# Designing a minibinder for the thioesterase YigI

The starting design is a 72-residue, three-helix minibinder set against the medium/long-chain acyl-CoA thioesterase YigI from a gammaproteobacterium. All structures here are computed, so every effect on binding is a prediction rather than a measurement.

Target sequence: MTNSPDTRPTFDFNEKVARSFMDNASVAGGLHGYLGFETVDVGPGTMQGRFEVREELLTSFGNMHGGVLSAFCDHLLGTVCYPVMKKGQWAATTEFKINLTRPVSRGIVDGYATIETFGRTQAVVRIDVTNEGRIAAIAQGTVTIMDPRA

Starting binder: MSRFQRIVEDSADEAVEEAEDEEEALERTTRKLMERTGLPPARARAVAQIHLHNQFGEDVDAVIREVRRRQR

Backbone model:
């Protein structure tokens, strides 16, 4: 008999919801489509988003606006629970903090969201943001999970 | 629950009551969303695809068969 408790969350993973985000997420959001956010991988409790830097996303000093990186993290927070939450539930970002740790001026931005705790009404999510393979931002936030109508 | 969330839930519920299979349910949900929210077709379909499975699970055809059984 194993003696090590397994304390990692287990997830009921809905593969069709996950596939739908990879196929459609940027289109569904409007703003997210304008900013070019894609969902490139989804697993149980994880989601990877991606977008390409464009001149329109930069400040006049040639660095990406921190608000764009914040919108990217908010997008991941708002979507990462959908493949693993119960039928008919809705999820929304409650709050998050972002640390902008490296200037972004070109290339590809990736975001790696991981559900760290997953309760009945709330989840805590951590996001690492990379640009060209280097950390450019780190975020953590709370997602509220809401039941459908009774 | 927001007005948008309610429209999505109602549209998906109605579509499942009307459709013969998942593909038709997706088409019907998409049309209802376009009519009720004004979303363009591609966005409405993306929303419908995500939320139909979110609301009813992976096997929407099974849900539709159960609805049909109850209607007889």
């Amino acid at each position: 008999m194993t003696n090590s408790p397994d304390t990692r969350p287990t997830f009921d993973f809905n593969e069709k919801v996950a596939r739908s985000f990879m196929d459609n997420a940027s289109v569904a959001g409007g703003l997210h489509g304008y900013l070019g956010f894609e969902t490139v991988d989804v697993g149980p409790g994880t989601m990877q988003g991606r977008f390409e830097v464009r001149e329109e996303l930069l400040t006049s000093f040639g660095n990406m606006h921190g608000g764009v990186l914040s919108a990217f993290c908010d997008h991941l927070l708002g979507t990462v629970c959908y493949p693993v939450m119960k039928k008919g539930q809705w999820a929304a970002t409650t709050e998050f903090k972002i640390n902008l740790t490296r200037p972004v001026s070109r290339g590809i931005v990736d975001g790696y969201a991981t559900i760290e705790t997953f309760g009945r009404t709330q989840a805590v999510v951590r996001i690492d943001v990379t640009n060209e393979g280097r950390i450019a931002a780190i975020a953590q936030g709370t997602v509220t999970i809401m039941d459908p109508r009774a | 629950m927001s007005r948008f969330q309610r429209i999505v839930e109602d549209s998906a519920d109605e579509a499942v009551e009307e459709a013969e299979d998942e593909e038709e349910a997706l088409e019907r949900t998409t049309r209802k969303l376009m009519e009720r929210t004004g979303l363009p077709p591609a966005r409405a379909r993306a929303v419908a695809q995500i939320h139909l499975h979110n609301q009813f699970g992976e096997d929407v055809d099974a849900v539709i068969r159960e609805v049909r059984r109850r209607q007889r």

The binder's third helix lies along target residues Lys16, Ser20, Phe21 and Asn24, and also reaches Tyr82 and the Gly88–Trp90 stretch. Its first helix and N-terminus cover target Trp90, Pro148 and Arg149. Each candidate is compared with the baseline, the best design so far, and all mutations are in the binder.

## Arg6His

Versus the baseline, Arg6His is predicted to bind about equally well. In helix 1, Arg6 rests against target Arg149, bringing positive charges together. Histidine keeps the contact without that repulsion, while binder Gln49 loses its packing on target Ser20. The charge pairing apparently costs little, and Arg6 stays.

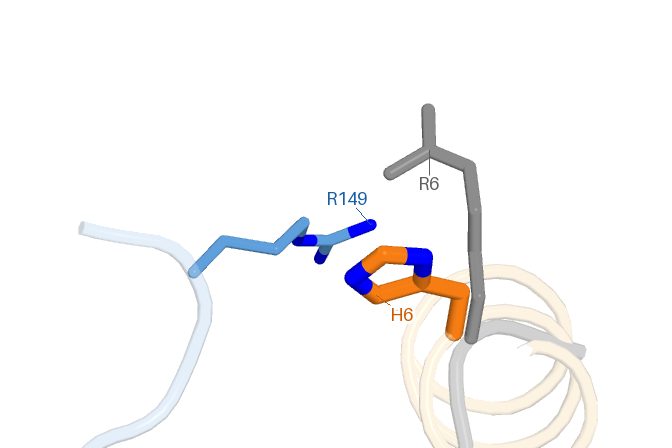
Arg6His beside target Arg149, with the old side chain gray, the new one orange and target residues blue. Dashes in these pictures mark polar contacts in a single prediction; the text follows the consensus of the predictions, so the two can differ.

## Glu22Tyr, Arg43His, Phe56Leu and Glu58Val

If these four mutations go ahead, the baseline is expected to be by far the better binder. The candidate has no reliable placement on the target. It gives up Glu22's salt bridge to target Lys16 and the Glu58 side chain lying on target Asn14 and Lys16, whereas Arg43 and Phe56 only graze the surface. Removing acids near a lysine may hurt, but no mutation is isolated.

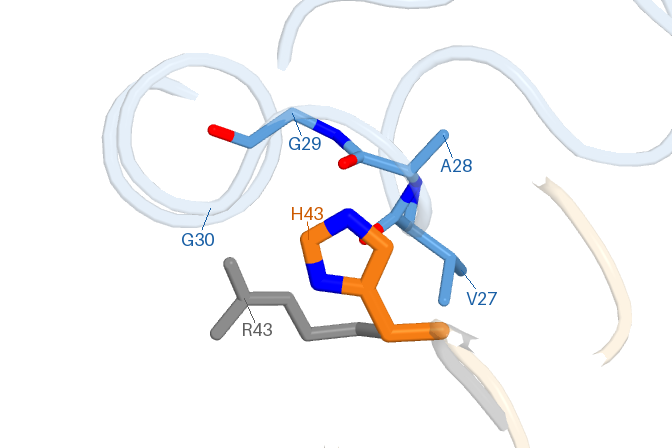
Arg43His, overlaid on the earlier pose, near target Val27, Ala28, Gly29 and Gly30.

## Arg43Tyr

In comparison to the baseline, the binder carrying Arg43Tyr shows a predicted gain in affinity. From helix 3, arginine merely brushes the target's Val27–Gly30 loop, but tyrosine settles against Gly29, Gly30 and His32. Glycines leave backbone exposed, which plausibly suits a flat ring.

Elsewhere, binder Gln49 gains a hydrogen bond to target Asp23 and binder His53 reaches target Val17. Binder Glu22 loses its salt bridge, and binder Glu58 no longer crowds the like charge of target Glu15. Tyr43 joins the baseline.

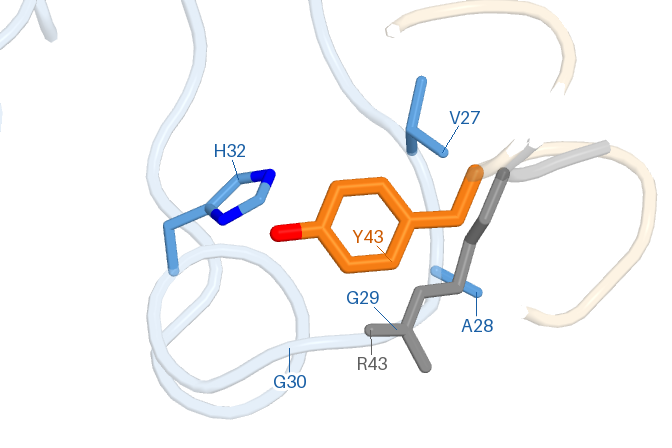
Arg43Tyr with the target's Val27–Gly30 loop and His32.

## Gln49Asn

Here is the call for Gln49Asn: predicted binding is sharply down. Gln49, in helix 3, lies on target Ser20 and hydrogen-bonds to Asp23 and Asn24; asparagine bonds only to Ser20. Binder His53 also leaves target Val17, and the repulsion between binder Glu58 and target Glu15 returns. The shortened amide may fit awkwardly, though lost reach need not be the whole explanation.

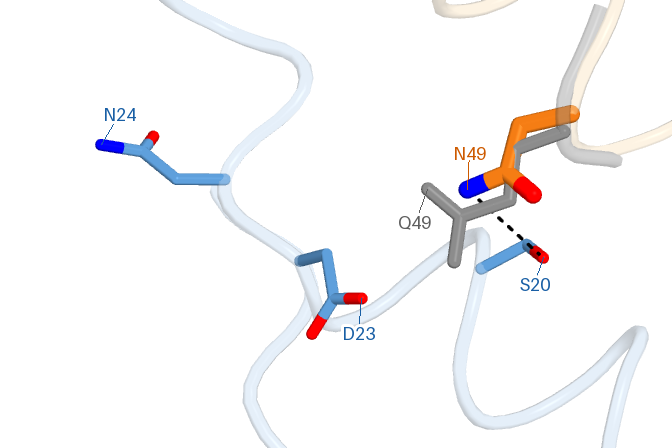
Gln49Asn beside target Ser20, Asp23 and Asn24.

## Ala46Thr

Versus the baseline, Ala46Thr binds worse in the model. Threonine keeps alanine's contact with target Asn24 and adds a hydrogen bond to it. However, binder Gln49 loses target Asp23, and binder His53 loses target Val17. A branched side chain in this close spot probably nudges helix 3 out of place.

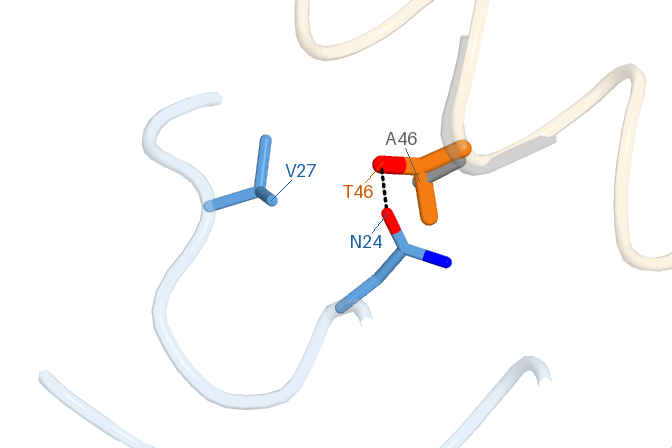
Ala46Thr near target Asn24 and Val27.

## Glu20Arg and His53Phe

If Glu20Arg and His53Phe go ahead, the baseline is predicted to be outperformed. Binder position 20, in a loop, makes no lasting target contact either way. Phe53 preserves histidine's backbone hydrogen bond to target Asn14 and its packing on Lys16, but drops Val17. Binder Glu22 regains its salt bridge to Lys16, and binder Gln49 adds a hydrogen bond to target Ser20.

A nonpolar ring may suit the lysine's hydrocarbon stem, but the credit cannot be divided. Both mutations are carried forward.

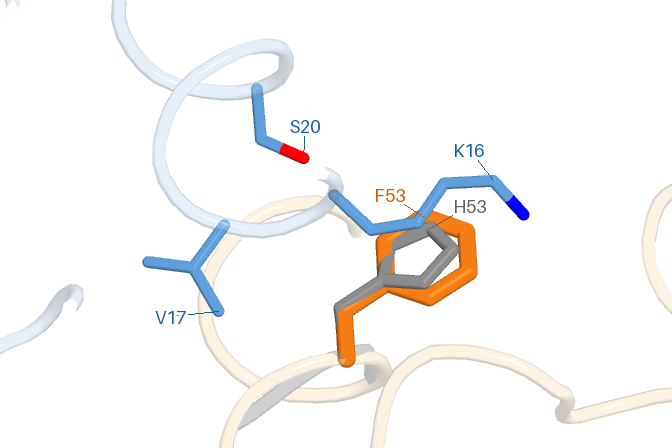
His53Phe with target Lys16, Val17 and Ser20.

## Ala46Thr and His51Trp

In comparison to the baseline, this pair shows a large computed loss of affinity. Trp51 keeps histidine's contact with target Trp90 but trades Tyr82 for Gly88. Thr46 touches target Asn24 without alanine's contact to Val27, and binder Gln49 again loses target Asp23. Threonine is unfavorable alone on the earlier baseline, so the bulky indole may bear only part of the blame.

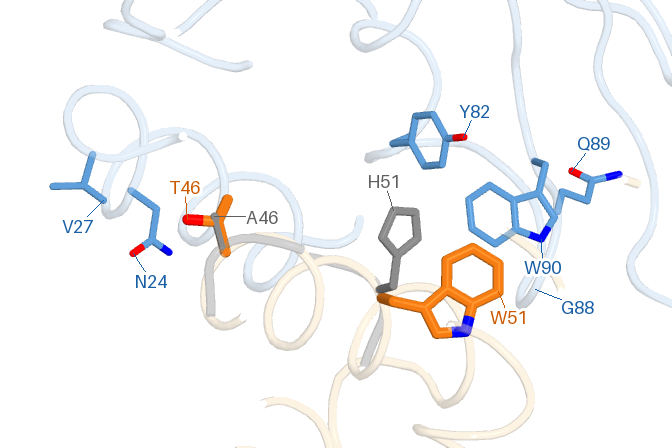
His51Trp and Ala46Thr with target Asn24, Val27, Tyr82 and Gly88–Trp90.

## Phe53Trp

Here is the call for Phe53Trp: modelled binding is far down. Tryptophan keeps the same contacts with target Asn14 and Lys16, and binder Asp13 even gains a salt bridge to target Arg149. The contacts do not explain the drop; the fused ring may simply be too broad.

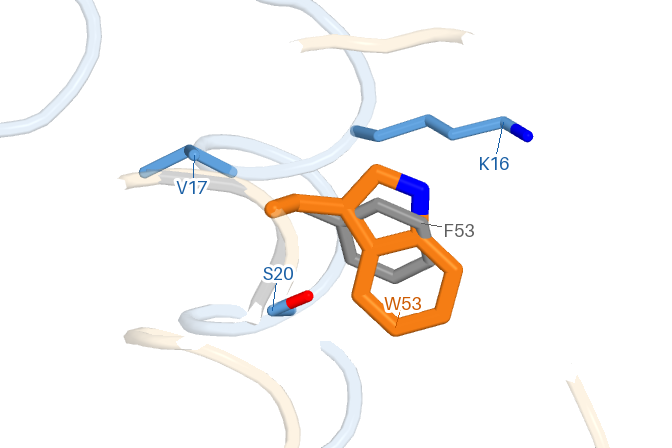
Phe53Trp beside target Lys16, Val17 and Ser20.

## Glu58Ile

Versus the baseline, Glu58Ile is predicted to bind much worse. Glu58, in the loop after helix 3, lies along target Asn14–Lys16 and hydrogen-bonds to the backbone of Glu15 and, through its own backbone, to Lys16. With isoleucine, the model finds no dependable binding position. Glutamate's polar interactions seem to outweigh its repulsion from Glu15.

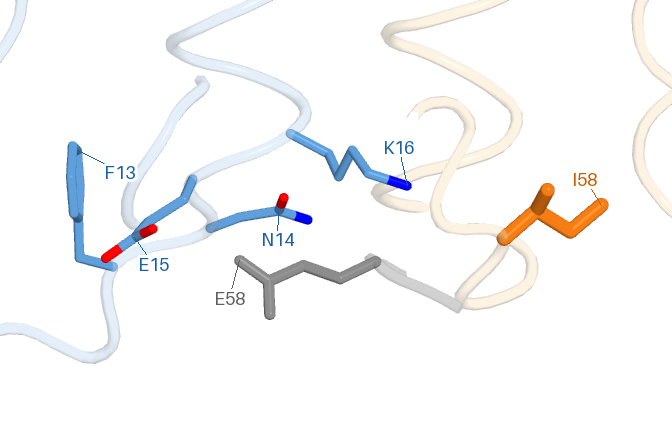
Glu58Ile, overlaid on the earlier pose, along target Phe13–Lys16.

## Glu9Arg and Tyr43Phe

If these mutations go ahead, the baseline should remain much the stronger binder by prediction. Glu9 hydrogen-bonds to target Trp90 and touches Pro148, while Tyr43 covers the glycine loop. The candidate's placement becomes uncertain. Arginine cannot accept a hydrogen bond as glutamate does, and phenylalanine lacks the hydroxyl; either could matter.

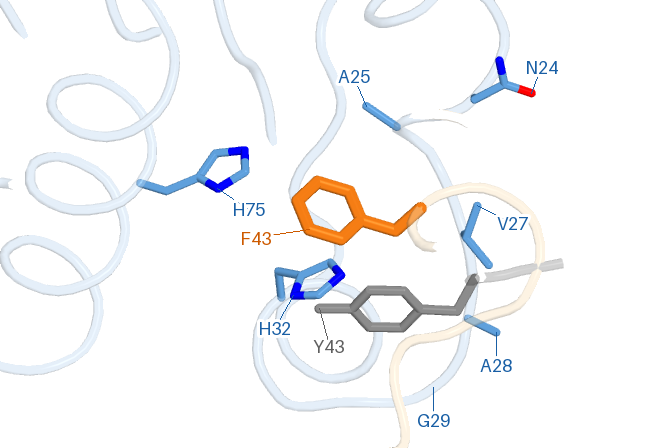
Tyr43Phe near target Asn24, Val27–Gly29, His32 and His75.

## Phe53Glu and Gln55Val

In comparison to the baseline, this candidate shows a steep predicted loss of affinity. No convincing complex emerges. Glutamate removes the ring lying on target Lys16, while valine, a poor helix former, replaces a glutamine that skims target Lys87 and Gly88. An opposite charge near Lys16 does not rescue the pair.

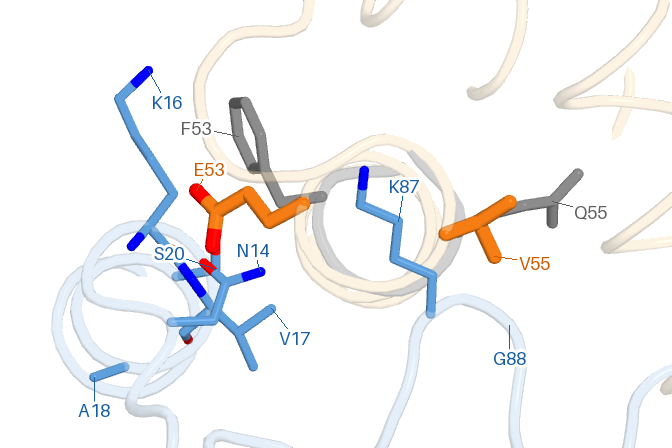
Phe53Glu and Gln55Val, overlaid on the earlier pose, near target Asn14, Lys16, Lys87 and Gly88.

## Met1Glu and Phe56Leu

Here is the call for Met1Glu with Phe56Leu: expected binding is heavily down. Met1 rests on target Pro148 and Arg149, and Phe56 hardly reaches target Lys87. The candidate cannot be placed with confidence. Losing methionine's nonpolar contact may contribute, but Phe56Leu also appears in an earlier unfavorable combination and could matter too.

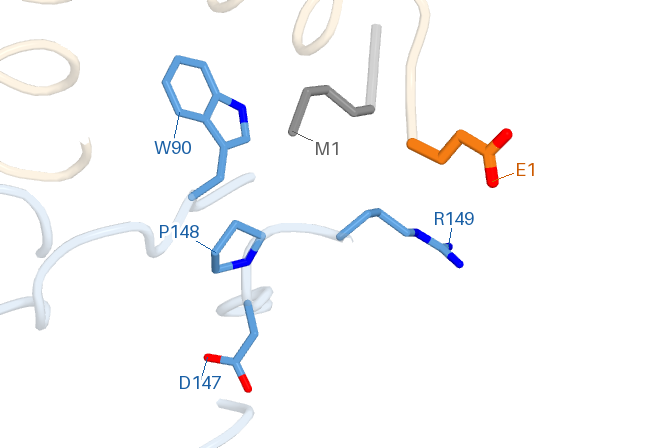
Met1Glu with target Trp90 and Asp147–Arg149.

## Glu9Ala and Asn54Ile

Versus the baseline, this pair binds far worse in the model. Its orientation is unresolved. Alanine removes Glu9's hydrogen bond to target Trp90, and isoleucine removes the amide with which Asn54 bonds to the backbone of target Gln89. Asn54's backbone also pairs with target Gly88. Polar anchoring is likely weakened, though the two effects cannot be separated.

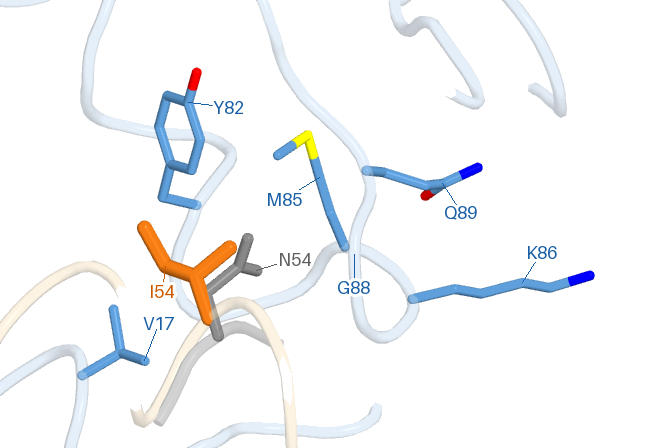
Asn54Ile near target Tyr82, Met85, Lys86, Gly88 and Gln89.

## Tyr43Ala, Ala46Leu, Ile50Met and Gln55Leu

If these go ahead, the baseline is predicted to be much the better binder. No trustworthy arrangement results. The mutations strip the ring from the target's glycine loop, add bulk beside target Asn24 and Val27, reshape the side chain on target Ser20 and Phe21, and alter peripheral Gln55. So much of helix 3 changes that no single cause can be named.

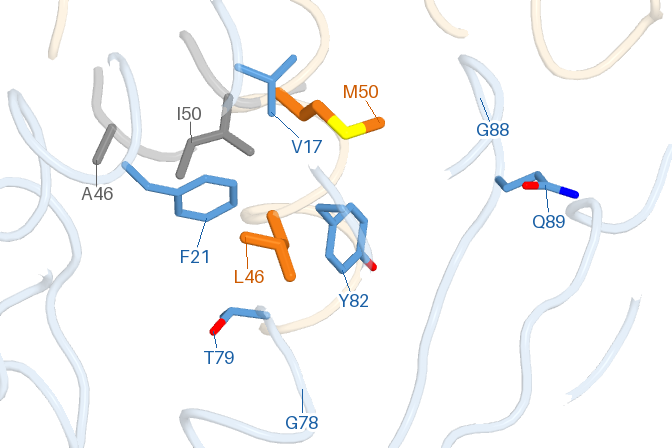
Ile50Met and Ala46Leu, with target residues including Val17, Phe21 and Tyr82.

## Ile50Leu and Gly57Phe

In comparison to the baseline, this candidate shows a large expected loss of affinity. The model leaves its binding mode in doubt. Leucine shifts the branch point of the side chain resting on target Ser20 and Phe21. Phenylalanine replaces a loop glycine at the fringe of target Asn14 and Lys87. Poorer packing or a strained turn could be responsible.

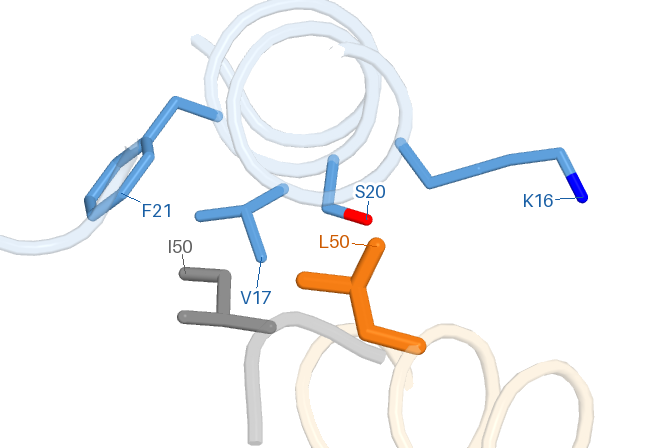
Ile50Leu, overlaid on the earlier pose, beside target Lys16, Val17, Ser20 and Phe21.

## Asp13Glu, Thr29Leu, Gln49Ser and Phe53Tyr

Here is the call for these four mutations: predicted binding is up. Binder positions 13 and 29, in helices 1 and 2, have no persistent target contacts, though both new residues generally favor helices. Ser49 gives up glutamine's bonds to target Asp23 and Asn24 and engages Ser20 through both side chain and backbone. Tyr53 keeps the contacts with target Asn14 and Lys16, while binder Ile50 leaves Ser20.

The bonds to Asp23 and Asn24 thus appear dispensable in this setting. No mutation earns individual credit, and all four enter the baseline.

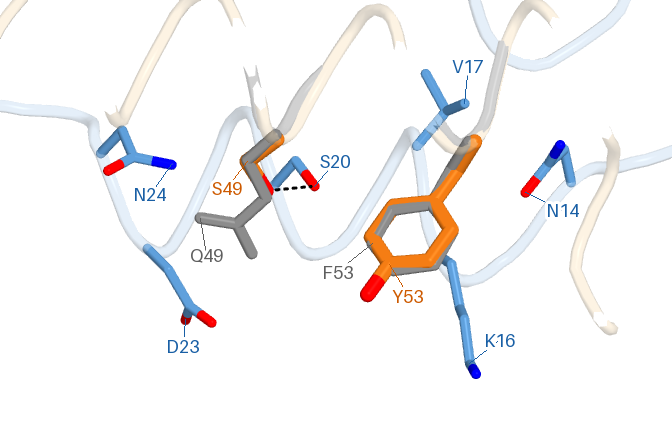
Phe53Tyr and Gln49Ser with target Asn14, Lys16, Ser20, Asp23 and Asn24.

## Arg6Gln and Ser49His

Versus the baseline, this pair is predicted to bind worse. Gln6 touches target Arg149, which Arg6 no longer steadily contacts. His49 keeps the backbone hydrogen bond to target Ser20 but loses serine's side-chain bond, and binder Glu58 stops packing on target Glu15. Position 49 is the likelier cause, although it is not isolated. Neither mutation is kept.

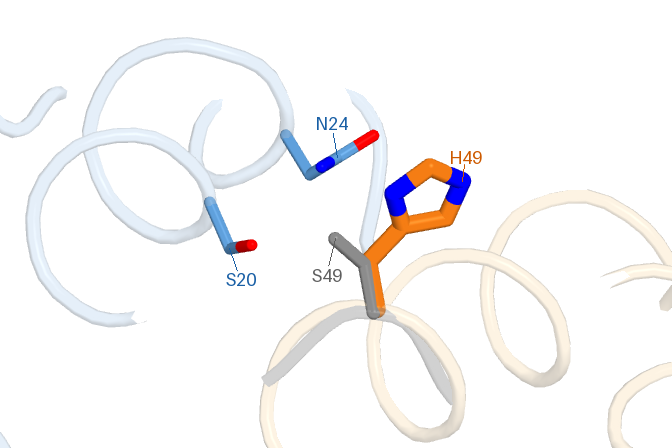
Ser49His beside target Ser20 and Asn24.

## The resulting design

The best design carries Asp13Glu, Glu20Arg, Thr29Leu, Arg43Tyr, Gln49Ser and His53Tyr. It is predicted to bind far better than the start, with a confidently modelled interface.

Final binder: MSRFQRIVEDSAEEAVEEARDEEEALERLTRKLMERTGLPPAYARAVASIHLYNQFGEDVDAVIREVRRRQR

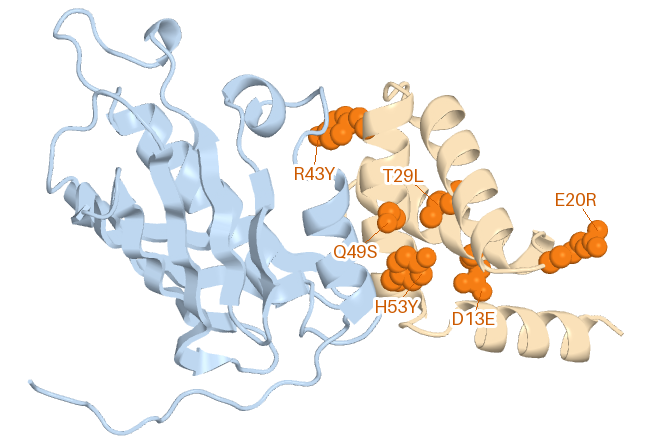
The final complex, with the target pale blue, the binder pale orange and side chains that differ from the start as orange spheres.

## What YigI wants from a binder

The predictions favor a closely fitted third helix. Tyrosine at binder position 43, covering target Gly29, Gly30 and His32, is the one individually demonstrated gain. Position 46 favors small alanine against target Asn24. Position 49 accommodates glutamine or serine beside target Ser20, and position 53 suits a single aromatic ring on target Lys16. Binder Glu58 should stay to hydrogen-bond with the target's backbone at Glu15.

The models also support keeping binder Ile50 on target Phe21, His51 against Tyr82 and Trp90, Asn54 on the Gly88–Gln89 backbone, Glu9 bonded to Trp90 and Met1 on Pro148. These are changed only in combinations, so their individual importance is less certain.

The predictions most clearly disfavor threonine at 46, asparagine at 49, tryptophan at 53 and isoleucine at 58. An added hydrogen bond or salt bridge does not ensure better modelled binding, and side-chain fit appears to count for more.